# Redesigning a minibinder for a plasmid maintenance system killer protein

The target was a bacterial plasmid maintenance system killer protein, with this sequence: MKIRNVLHKGLRRFIEDDNVTGIQPAVAPKLRRIISFLQDMEQESELQTIPSWKAHRLTGDREGTWSLSVTKNWRLTFRINQAEIEIVDLDYEDYH

The starting design was a 64-residue minibinder: QEVRALSDGDDDGGAIYVRLERSEGESTYRVRAFDFRTAESRTVDVPAALFSDSKALLRFLRAQ

Here is the predicted structure of the unmutated complex.
């Protein structure tokens, strides 16, 4: 799917310029694999075929947002615009 | 349903993710294979008999 926009500045620089200064360098290979998979993906259901990512939708104020585990403390979050078939508001977050 | 993750271990860094695109005749399938080692995908024609043996399918795709 096309990635429409990236909220996290460090992640944006990593995706666009291969610049790791805004992310943990040790995590860069895993982030690259996940991002490349998202760009190749055609359907939402493909997110759940990789168990280690623990793909699920958030609830409450962020209902409809997907979450993928990157580390025990950091996740990727995004929405999917089904009309445009694109990933929206891709973010890289610390979560407790 | 149309997709499968192939691995010979628990490490997703060596896995190949396969999406079935269409049948090419009765004995061959065209698949899109995403290789997690390279972060690249390619289209490969695969013998249908390999789909019953995930290790054989993984070995076949790695040899392509």
């Amino acid at each position: 799917m096309k990635i429409r926009n990236v909220l996290h500045k460090g992640l944006r620089r990593f995706i666009e310029d291969d610049n790791v200064t805004g992310i943990q360098p040790a995590v860069a290979p895993k982030l690259r694999r996940i991002i490349s998979f998202l760009q190749d993906m055609e359907q939402e259901s493909e997110l759940q075929t990789i168990p280690s990512w623990k793909a699920h939708r958030l609830t409450g104020d962020r209902e409809g947002t997907w979450s993928l585990s990157v580390t025990k403390n950091w996740r990727l979050t995004f929405r999917i615009n089904q009309a445009e078939i694109e990933i929206v508001d891709l973010d890289y977050e610390d979560y407790h | 349903q149309e997709v499968r993750a192939l691995s010979d271990g628990d490490d997703d860094g060596g896995a190949i993710y396969v999406r079935l695109e269409r049948s090419e005749g009765e004995s061959t399938y065209r698949v899109r294979a995403f290789d997690f080692r390279t972060a690249e995908s390619r289209t490969v024609d695969v013998p249908a008999a390999l789909f019953s043996d995930s290790k054989a399918l993984l070995r076949f795709l790695r040899a392509q």

The site on the target was mostly helical. It offered a hydrophobic patch (F37, I50 and W53), with acidic residues to one side (D40, E42 and E46) and basic ones to the other (K30 and R33). The starting binder met it with strands and a loop, placing its Y17, F34 and F36 around target F37. Binder R19 formed salt bridges with target E42 and E46, while binder R32 and S41 engaged target D40.

All structures and binding effects described here were predicted by computer, not measured in a laboratory. Each round applied one or more swaps to the baseline, meaning the best design up to that point, and was judged against it.

## Round 1: V3M

Following V3M, predicted binding to the target was essentially unaltered. V3, on the binder's first strand, had only grazed target E46 and T49. The longer methionine rested against E46, but that closer contact brought no clear benefit, and the swap was not kept.

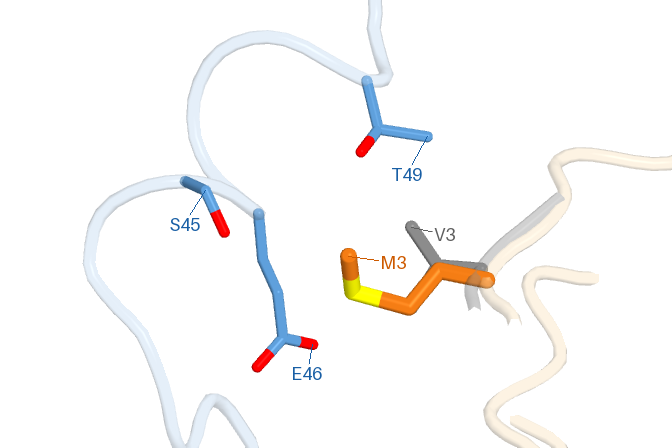
V3M beside target S45, E46 and T49, with the old side chain in gray, the new one in orange and target residues in blue. In every panel, a dashed line is a polar contact in that particular model; the discussion ignores those that don't recur across predictions.

## Round 2: D12A+R19Y+S41E

The predicted effect of D12A+R19Y+S41E was weaker binding. The variant could not be placed reliably on the target, so any explanation rests on the old contacts. Tyrosine removed the charge with which R19, on the second strand, had paired with target E42 and E46. On the fourth strand, S41E put an acid where serine had hydrogen-bonded to target D40, inviting repulsion. Loop residue D12 had made only glancing contact. No single swap could be blamed, and all were dropped.

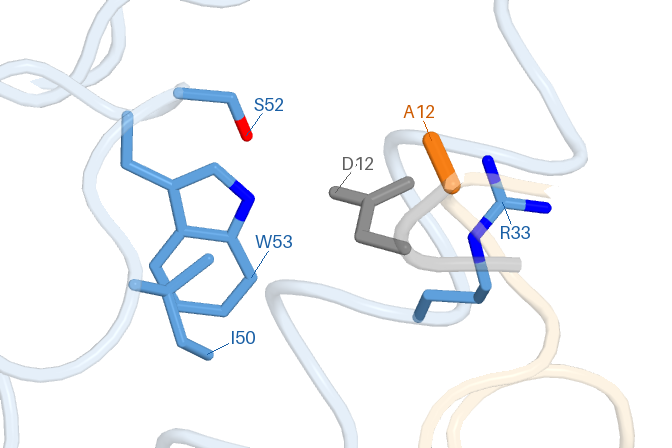
D12A, overlaid on the earlier pose, with target R33, I50, S52 and W53.

## Round 3: G13R

G13R was flagged as a possible gain in predicted affinity. The loop glycine had lightly touched target R33, and arginine put a positive charge near that positive residue, which hardly explains a gain.

The favorable changes lay elsewhere. Binder D12 gained a salt bridge with target R33, binder D10 a backbone hydrogen bond to target S52, and binder A5 packing against target T49. Binder E21 also no longer sat near the like charge of target E42. Replacing a flexible glycine may have favored a loop shape that fitted better. G13R entered the baseline.

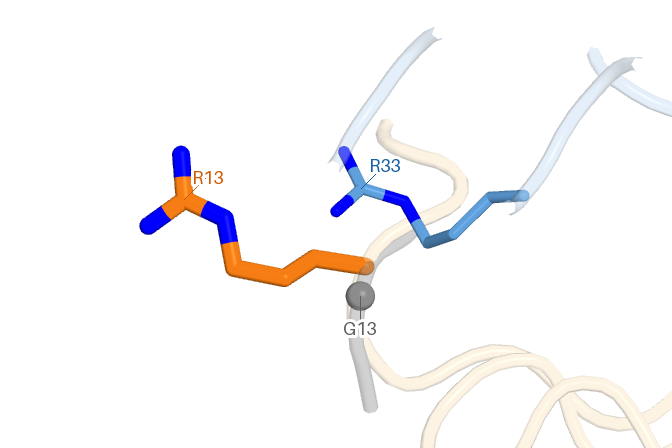
G13R next to target R33.

## Round 4: D10K+D12P+F36S

Following D10K+D12P+F36S, predicted binding was greatly reduced, and no dependable bound structure emerged. All these swaps fell in binder loops. F36 had nestled against target R33, F37, I50 and W53, a surface that a small, polar serine would cover poorly. Proline removed the charge that D12 had offered target R33, and lysine reversed the charge at D10, whose backbone had bonded to target S52. Lost aromatic packing was a plausible cause but was not tested alone. The baseline stood.

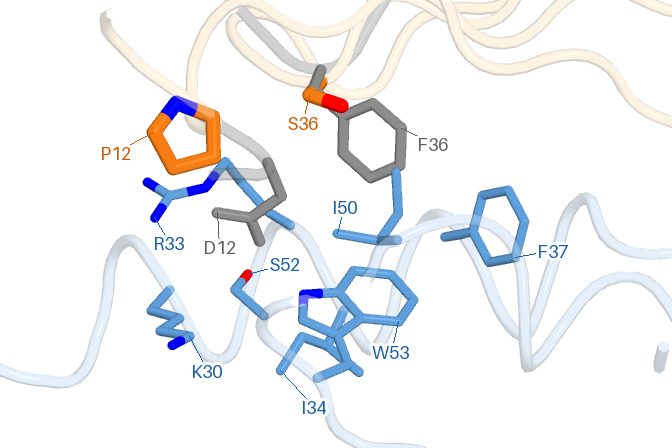
D12P and F36S, overlaid on the earlier pose, with target residues including R33, F37, I50 and W53.

## Round 5: D12E

The expected effect of D12E was that binding got neither stronger nor weaker. The loop aspartate had formed a salt bridge with target R33 and a hydrogen bond to target W53. Glutamate kept the bridge, lay against target I50 and W53, and hydrogen-bonded to target S52 instead. Binder A5 lost its packing and binder D10 a backbone bond. The longer acid seemed an adequate substitute, but the baseline kept D12.

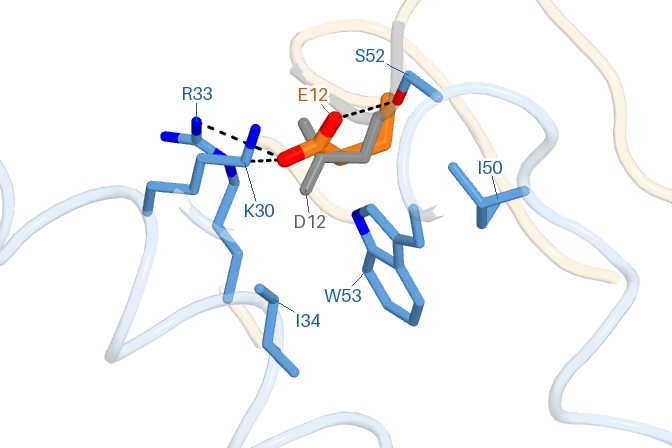
D12E among target residues including R33, I50, S52 and W53.

## Round 6: R13W+F34Q+S41R

R13W+F34Q+S41R was flagged for a large loss of predicted affinity, with the binder's placement left uncertain. F34, on the third strand, had covered target S36, F37 and D40, and glutamine offered no aromatic face to replace it. S41R exchanged a compact hydrogen-bond partner of target D40 for a much longer one, while R13W removed the arginine adopted in round 3. Any of these could have contributed, and none was kept.

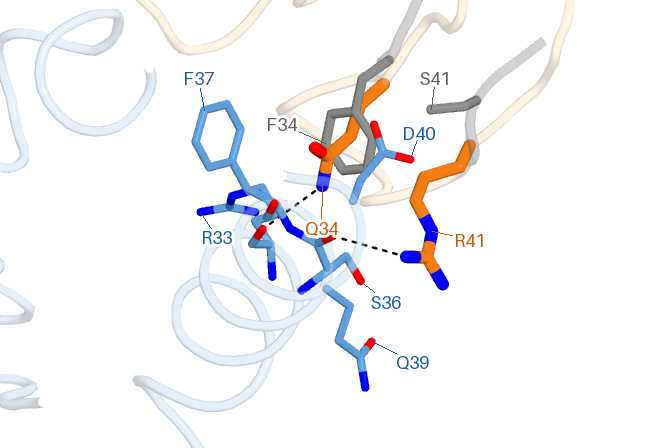
F34Q and S41R facing target R33, S36, F37, Q39 and D40.

## Round 7: R13D+R19Y+F34K

Following R13D+R19Y+F34K, computed binding fell sharply, and the model settled on no trustworthy complex. In this baseline, binder R19 formed salt bridges with target D40 and E46, which tyrosine could not do. F34K put a charge where a ring had met target F37, and R13D reversed a charge in the binder's loop. Any attraction between the new aspartate and target R33 was evidently not enough to compensate. The set was discarded.

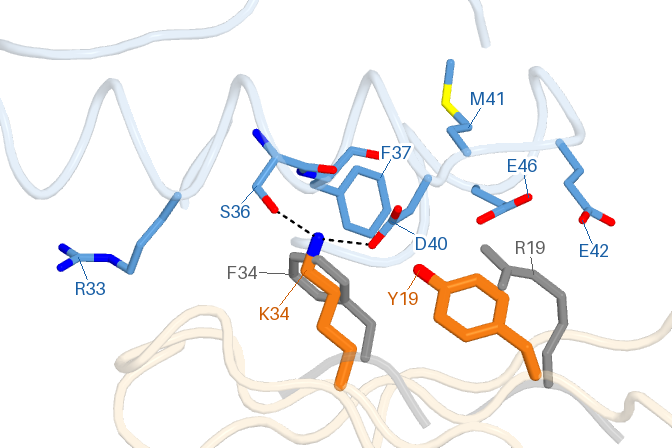
F34K and R19Y with target residues including F37, D40, E42 and E46.

## Round 8: D10T

The modelled effect of D10T was little change in binding. The backbone of this loop residue had hydrogen-bonded to target S52, whereas threonine made no lasting contact with the target. That link therefore appeared dispensable, perhaps because water can satisfy the same groups. The baseline was unchanged.

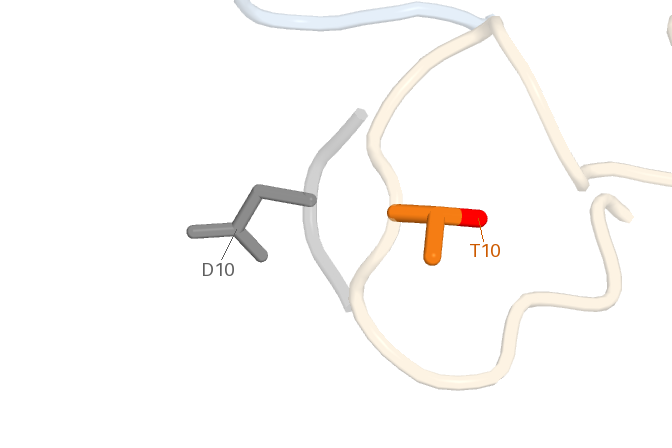
D10T, with the old binder overlaid on the new pose and no target residue near enough to draw.

## Round 9: L6V

L6V was flagged as probably neutral for predicted affinity. Neither leucine nor the smaller valine made steady contact with the target from this first-strand position. Binder A5 lost its packing against target T49, and binder D10 a backbone bond to target S52, without evident cost. L6 stayed.

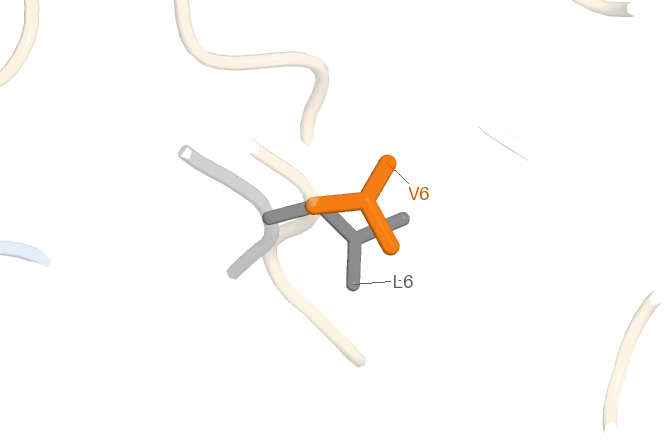
L6V, with no target residue close enough to show.

## Round 10: R19Q

Following R19Q, predicted binding was reduced, and the bound arrangement became uncertain. Binder R19 had bridged to target D40 and E46, hydrogen-bonded to the D40 backbone and leaned against target E42. Glutamine can still donate hydrogen bonds, but it is shorter and uncharged. Because this swap came alone, it suggested that the acidic patch needed arginine's charge or reach, beyond mere polarity. R19 was retained.

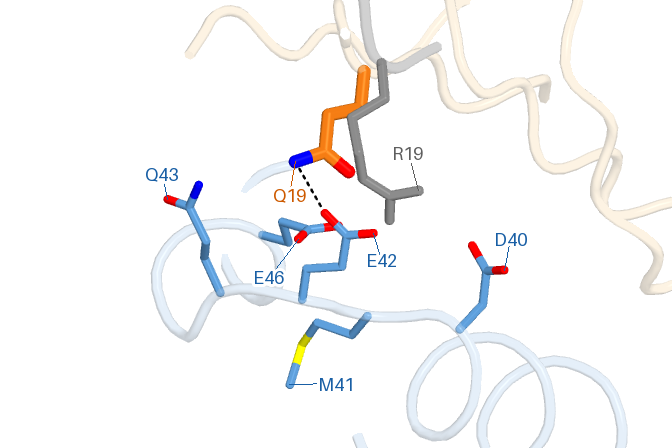
R19Q beside target D40, M41, E42, Q43 and E46.

## Round 11: A15L

The computed effect of A15L was that binding stayed about the same. The loop alanine had only brushed target I50, and leucine packed against it. Meanwhile binder A5 lost its packing and binder D10 a backbone bond. Adding hydrophobic contact here gave no net advantage, and the swap was not carried forward.

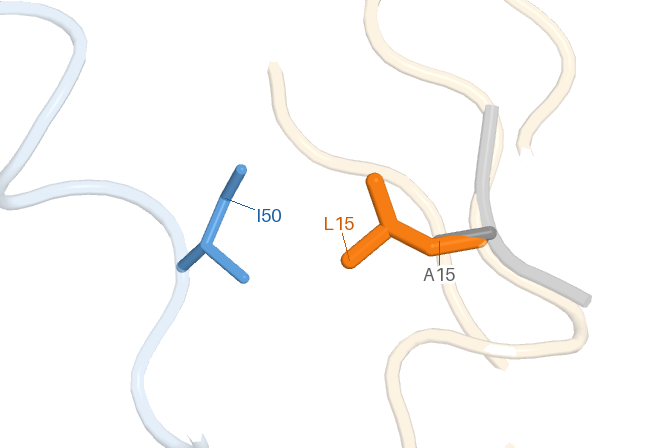
A15L next to target I50.

## Round 12: R19E

R19E was flagged for a large drop in predicted affinity. No credible bound structure was obtained, but the swap put an acid where arginine had faced target D40, E42 and E46. The comparison with round 10 was instructive: removing the positive charge hurt, and reversing it hurt more, as expected if attraction had turned into repulsion. The baseline kept R19.

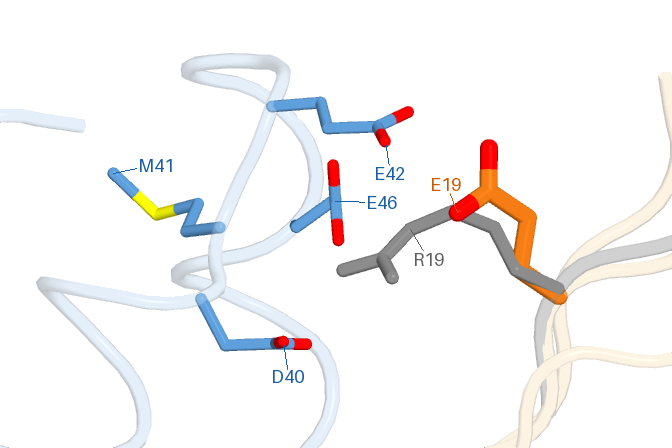
R19E, overlaid on the earlier pose, with target D40, M41, E42 and E46.

## Round 13: A5P+A15L+R19A

Following A5P+A15L+R19A, modelled binding was reduced, and the new contacts could not be read with confidence. A15L had been neutral alone, which cast suspicion on the other swaps. R19A removed the salt bridges to target D40 and E46. A5P replaced a residue that had rested on target T49, and proline, lacking a backbone NH, may have disturbed the first strand. None was adopted.

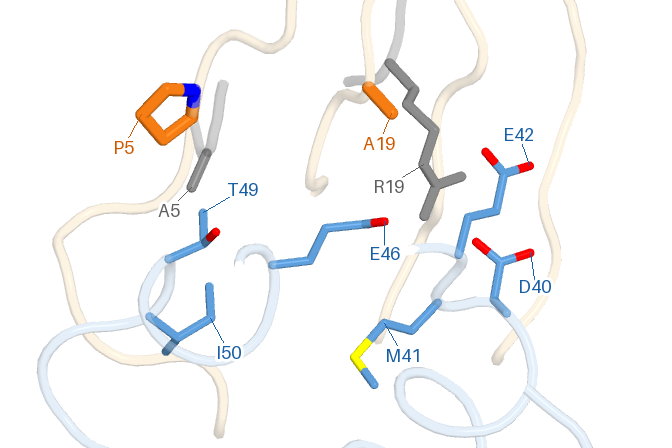
R19A and A5P, overlaid on the earlier pose, with target residues including D40, E42, E46 and T49.

## Round 14: D11S

The predicted effect of D11S was that binding got weaker. This loop aspartate had only skimmed target S52, and serine made no persistent contact. The binder's A5 packing and a D10 backbone bond disappeared too, but they had also done so in neutral rounds. The contacts therefore did not explain this result. D11 stayed.

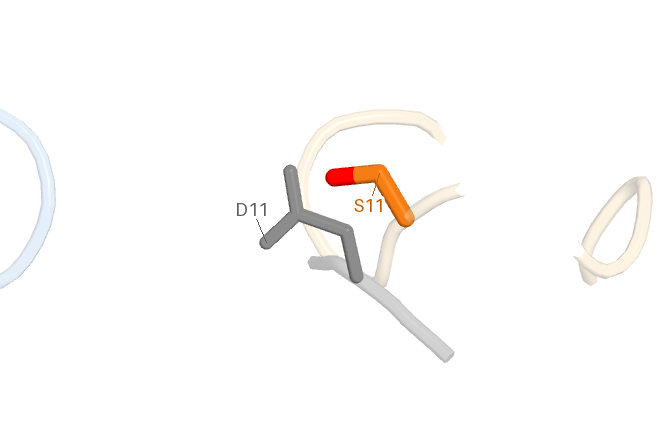
D11S, with the old binder overlaid on the new pose and no target residue within drawing range.

## Round 15: R32F

R32F was flagged for a steep loss of computed affinity, and the variant found no convincing position on the target. R32, on the binder's third strand, had formed a salt bridge with target D40. Phenylalanine supplied bulk without charge or hydrogen-bond donors, which probably made it a poor neighbor for that acid. The baseline kept R32.

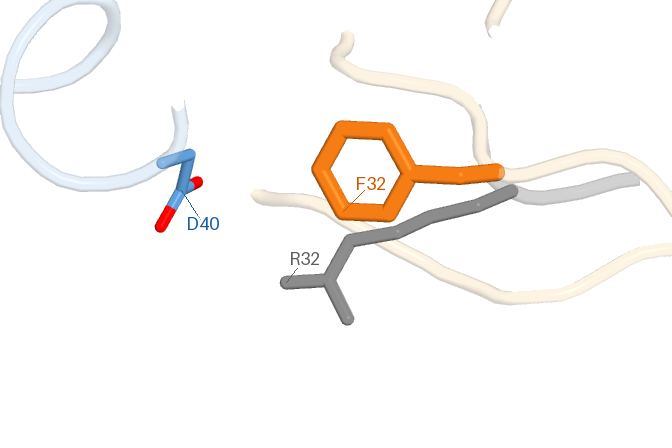
R32F facing target D40.

## Round 16: D12T

Following D12T, predicted binding was reduced. Binder D12 had lain against target R33 and W53, with a salt bridge to the former and a hydrogen bond to the latter. Threonine held no stable contact, binder D10 lost a backbone bond, and binder R13 no longer sat near target R33. Since glutamate had been tolerated in round 5, negative charge seemed to be what mattered at position 12. The swap was dropped.

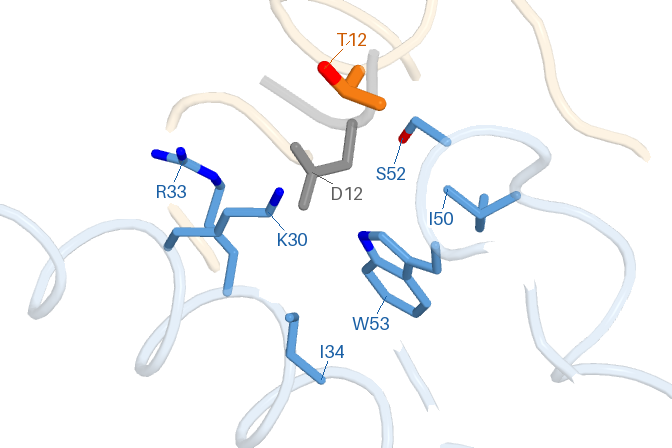
D12T among target residues including R33, I50, S52 and W53.

## Round 17: E2R+R4F+Y17A

The predicted effect of E2R+R4F+Y17A was much stronger binding. Y17, on the second strand, had packed against target F37, E46 and T49 and hydrogen-bonded to E46, while alanine touched only F37. Binder V3 now packed against target E46, and binder R19 against target Q43 and E46. R19 gave up its bonds to target D40, and binder D10 lost a backbone bond to target S52.

Removing the bulky tyrosine may have let its neighbors settle closer to the target. Binder position 4, on the first strand, only grazed target T49 before and after. Position 2 made no steady contact either way, though E2R could have improved long-range attraction to the acidic patch. No swap was tested alone, so the credit went to the set, which entered the baseline.

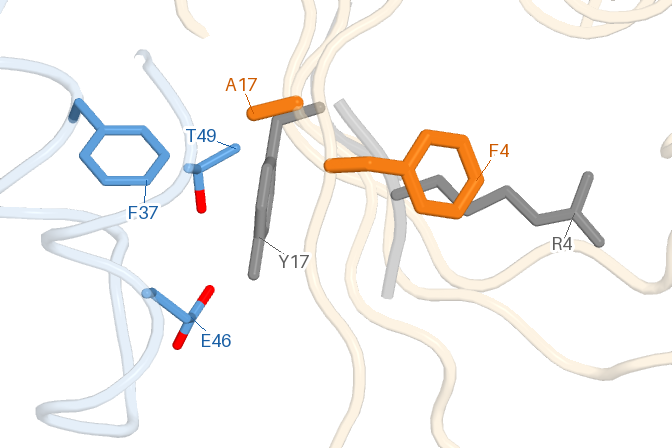
Y17A and R4F with target F37, E46 and T49.

## Round 18: Q1G

Q1G was flagged as making little difference to predicted affinity. The binder's first residue had brushed target Q43 and S45, and glycine kept only a faint contact with S45. This end of the chain apparently contributed little, and Q1 stayed.

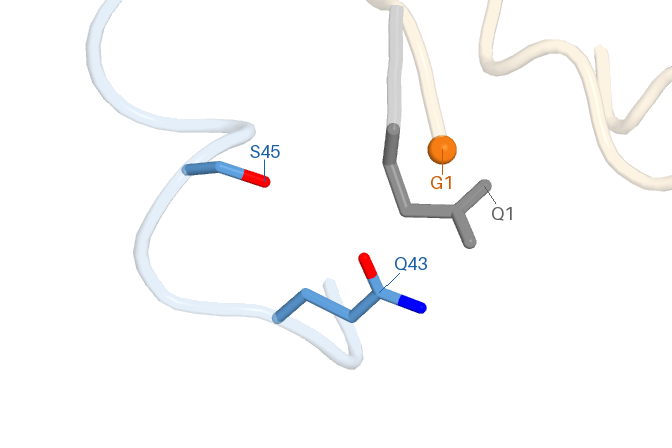
Q1G near target Q43 and S45.

## The final design

The best design came from round 17 and carried E2R+R4F+G13R+Y17A. It was predicted to bind far better than the start, and its interface was modelled with confidence.

Its sequence was: QRVFALSDGDDDRGAIAVRLERSEGESTYRVRAFDFRTAESRTVDVPAALFSDSKALLRFLRAQ

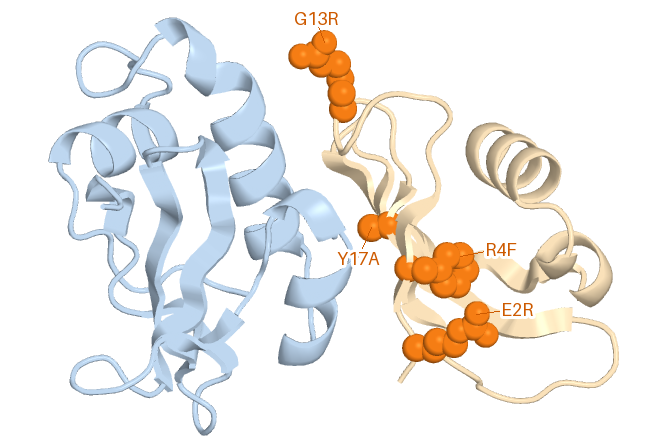
The final complex, with the target in pale blue, the binder in pale orange and the side chains that differ from the start as orange spheres.

## What this target wants from a binder

The predictions favored arginines at binder positions 19 and 32, facing the target's D40, E42 and E46, and an acid at binder position 12 to pair with target R33. Single swaps supported each of these. They also favored binder R13 over glycine and D11 over serine, for less clear reasons, although D11 hydrogen-bonded to target S52 in the final model.

Binder F34 and F36 covered the hydrophobic patch around target F37, and binder S41 bonded to target D40. These looked worth keeping, but were only ever changed alongside other residues. A small side chain at binder position 17 was favored in combination with R2 and F4.

The predictions argued against neutralizing binder positions 12, 19 or 32, and strongly against an acid at 19 or phenylalanine at 32. Larger hydrophobic side chains at binder positions 3 and 15 added contact without improving predicted binding.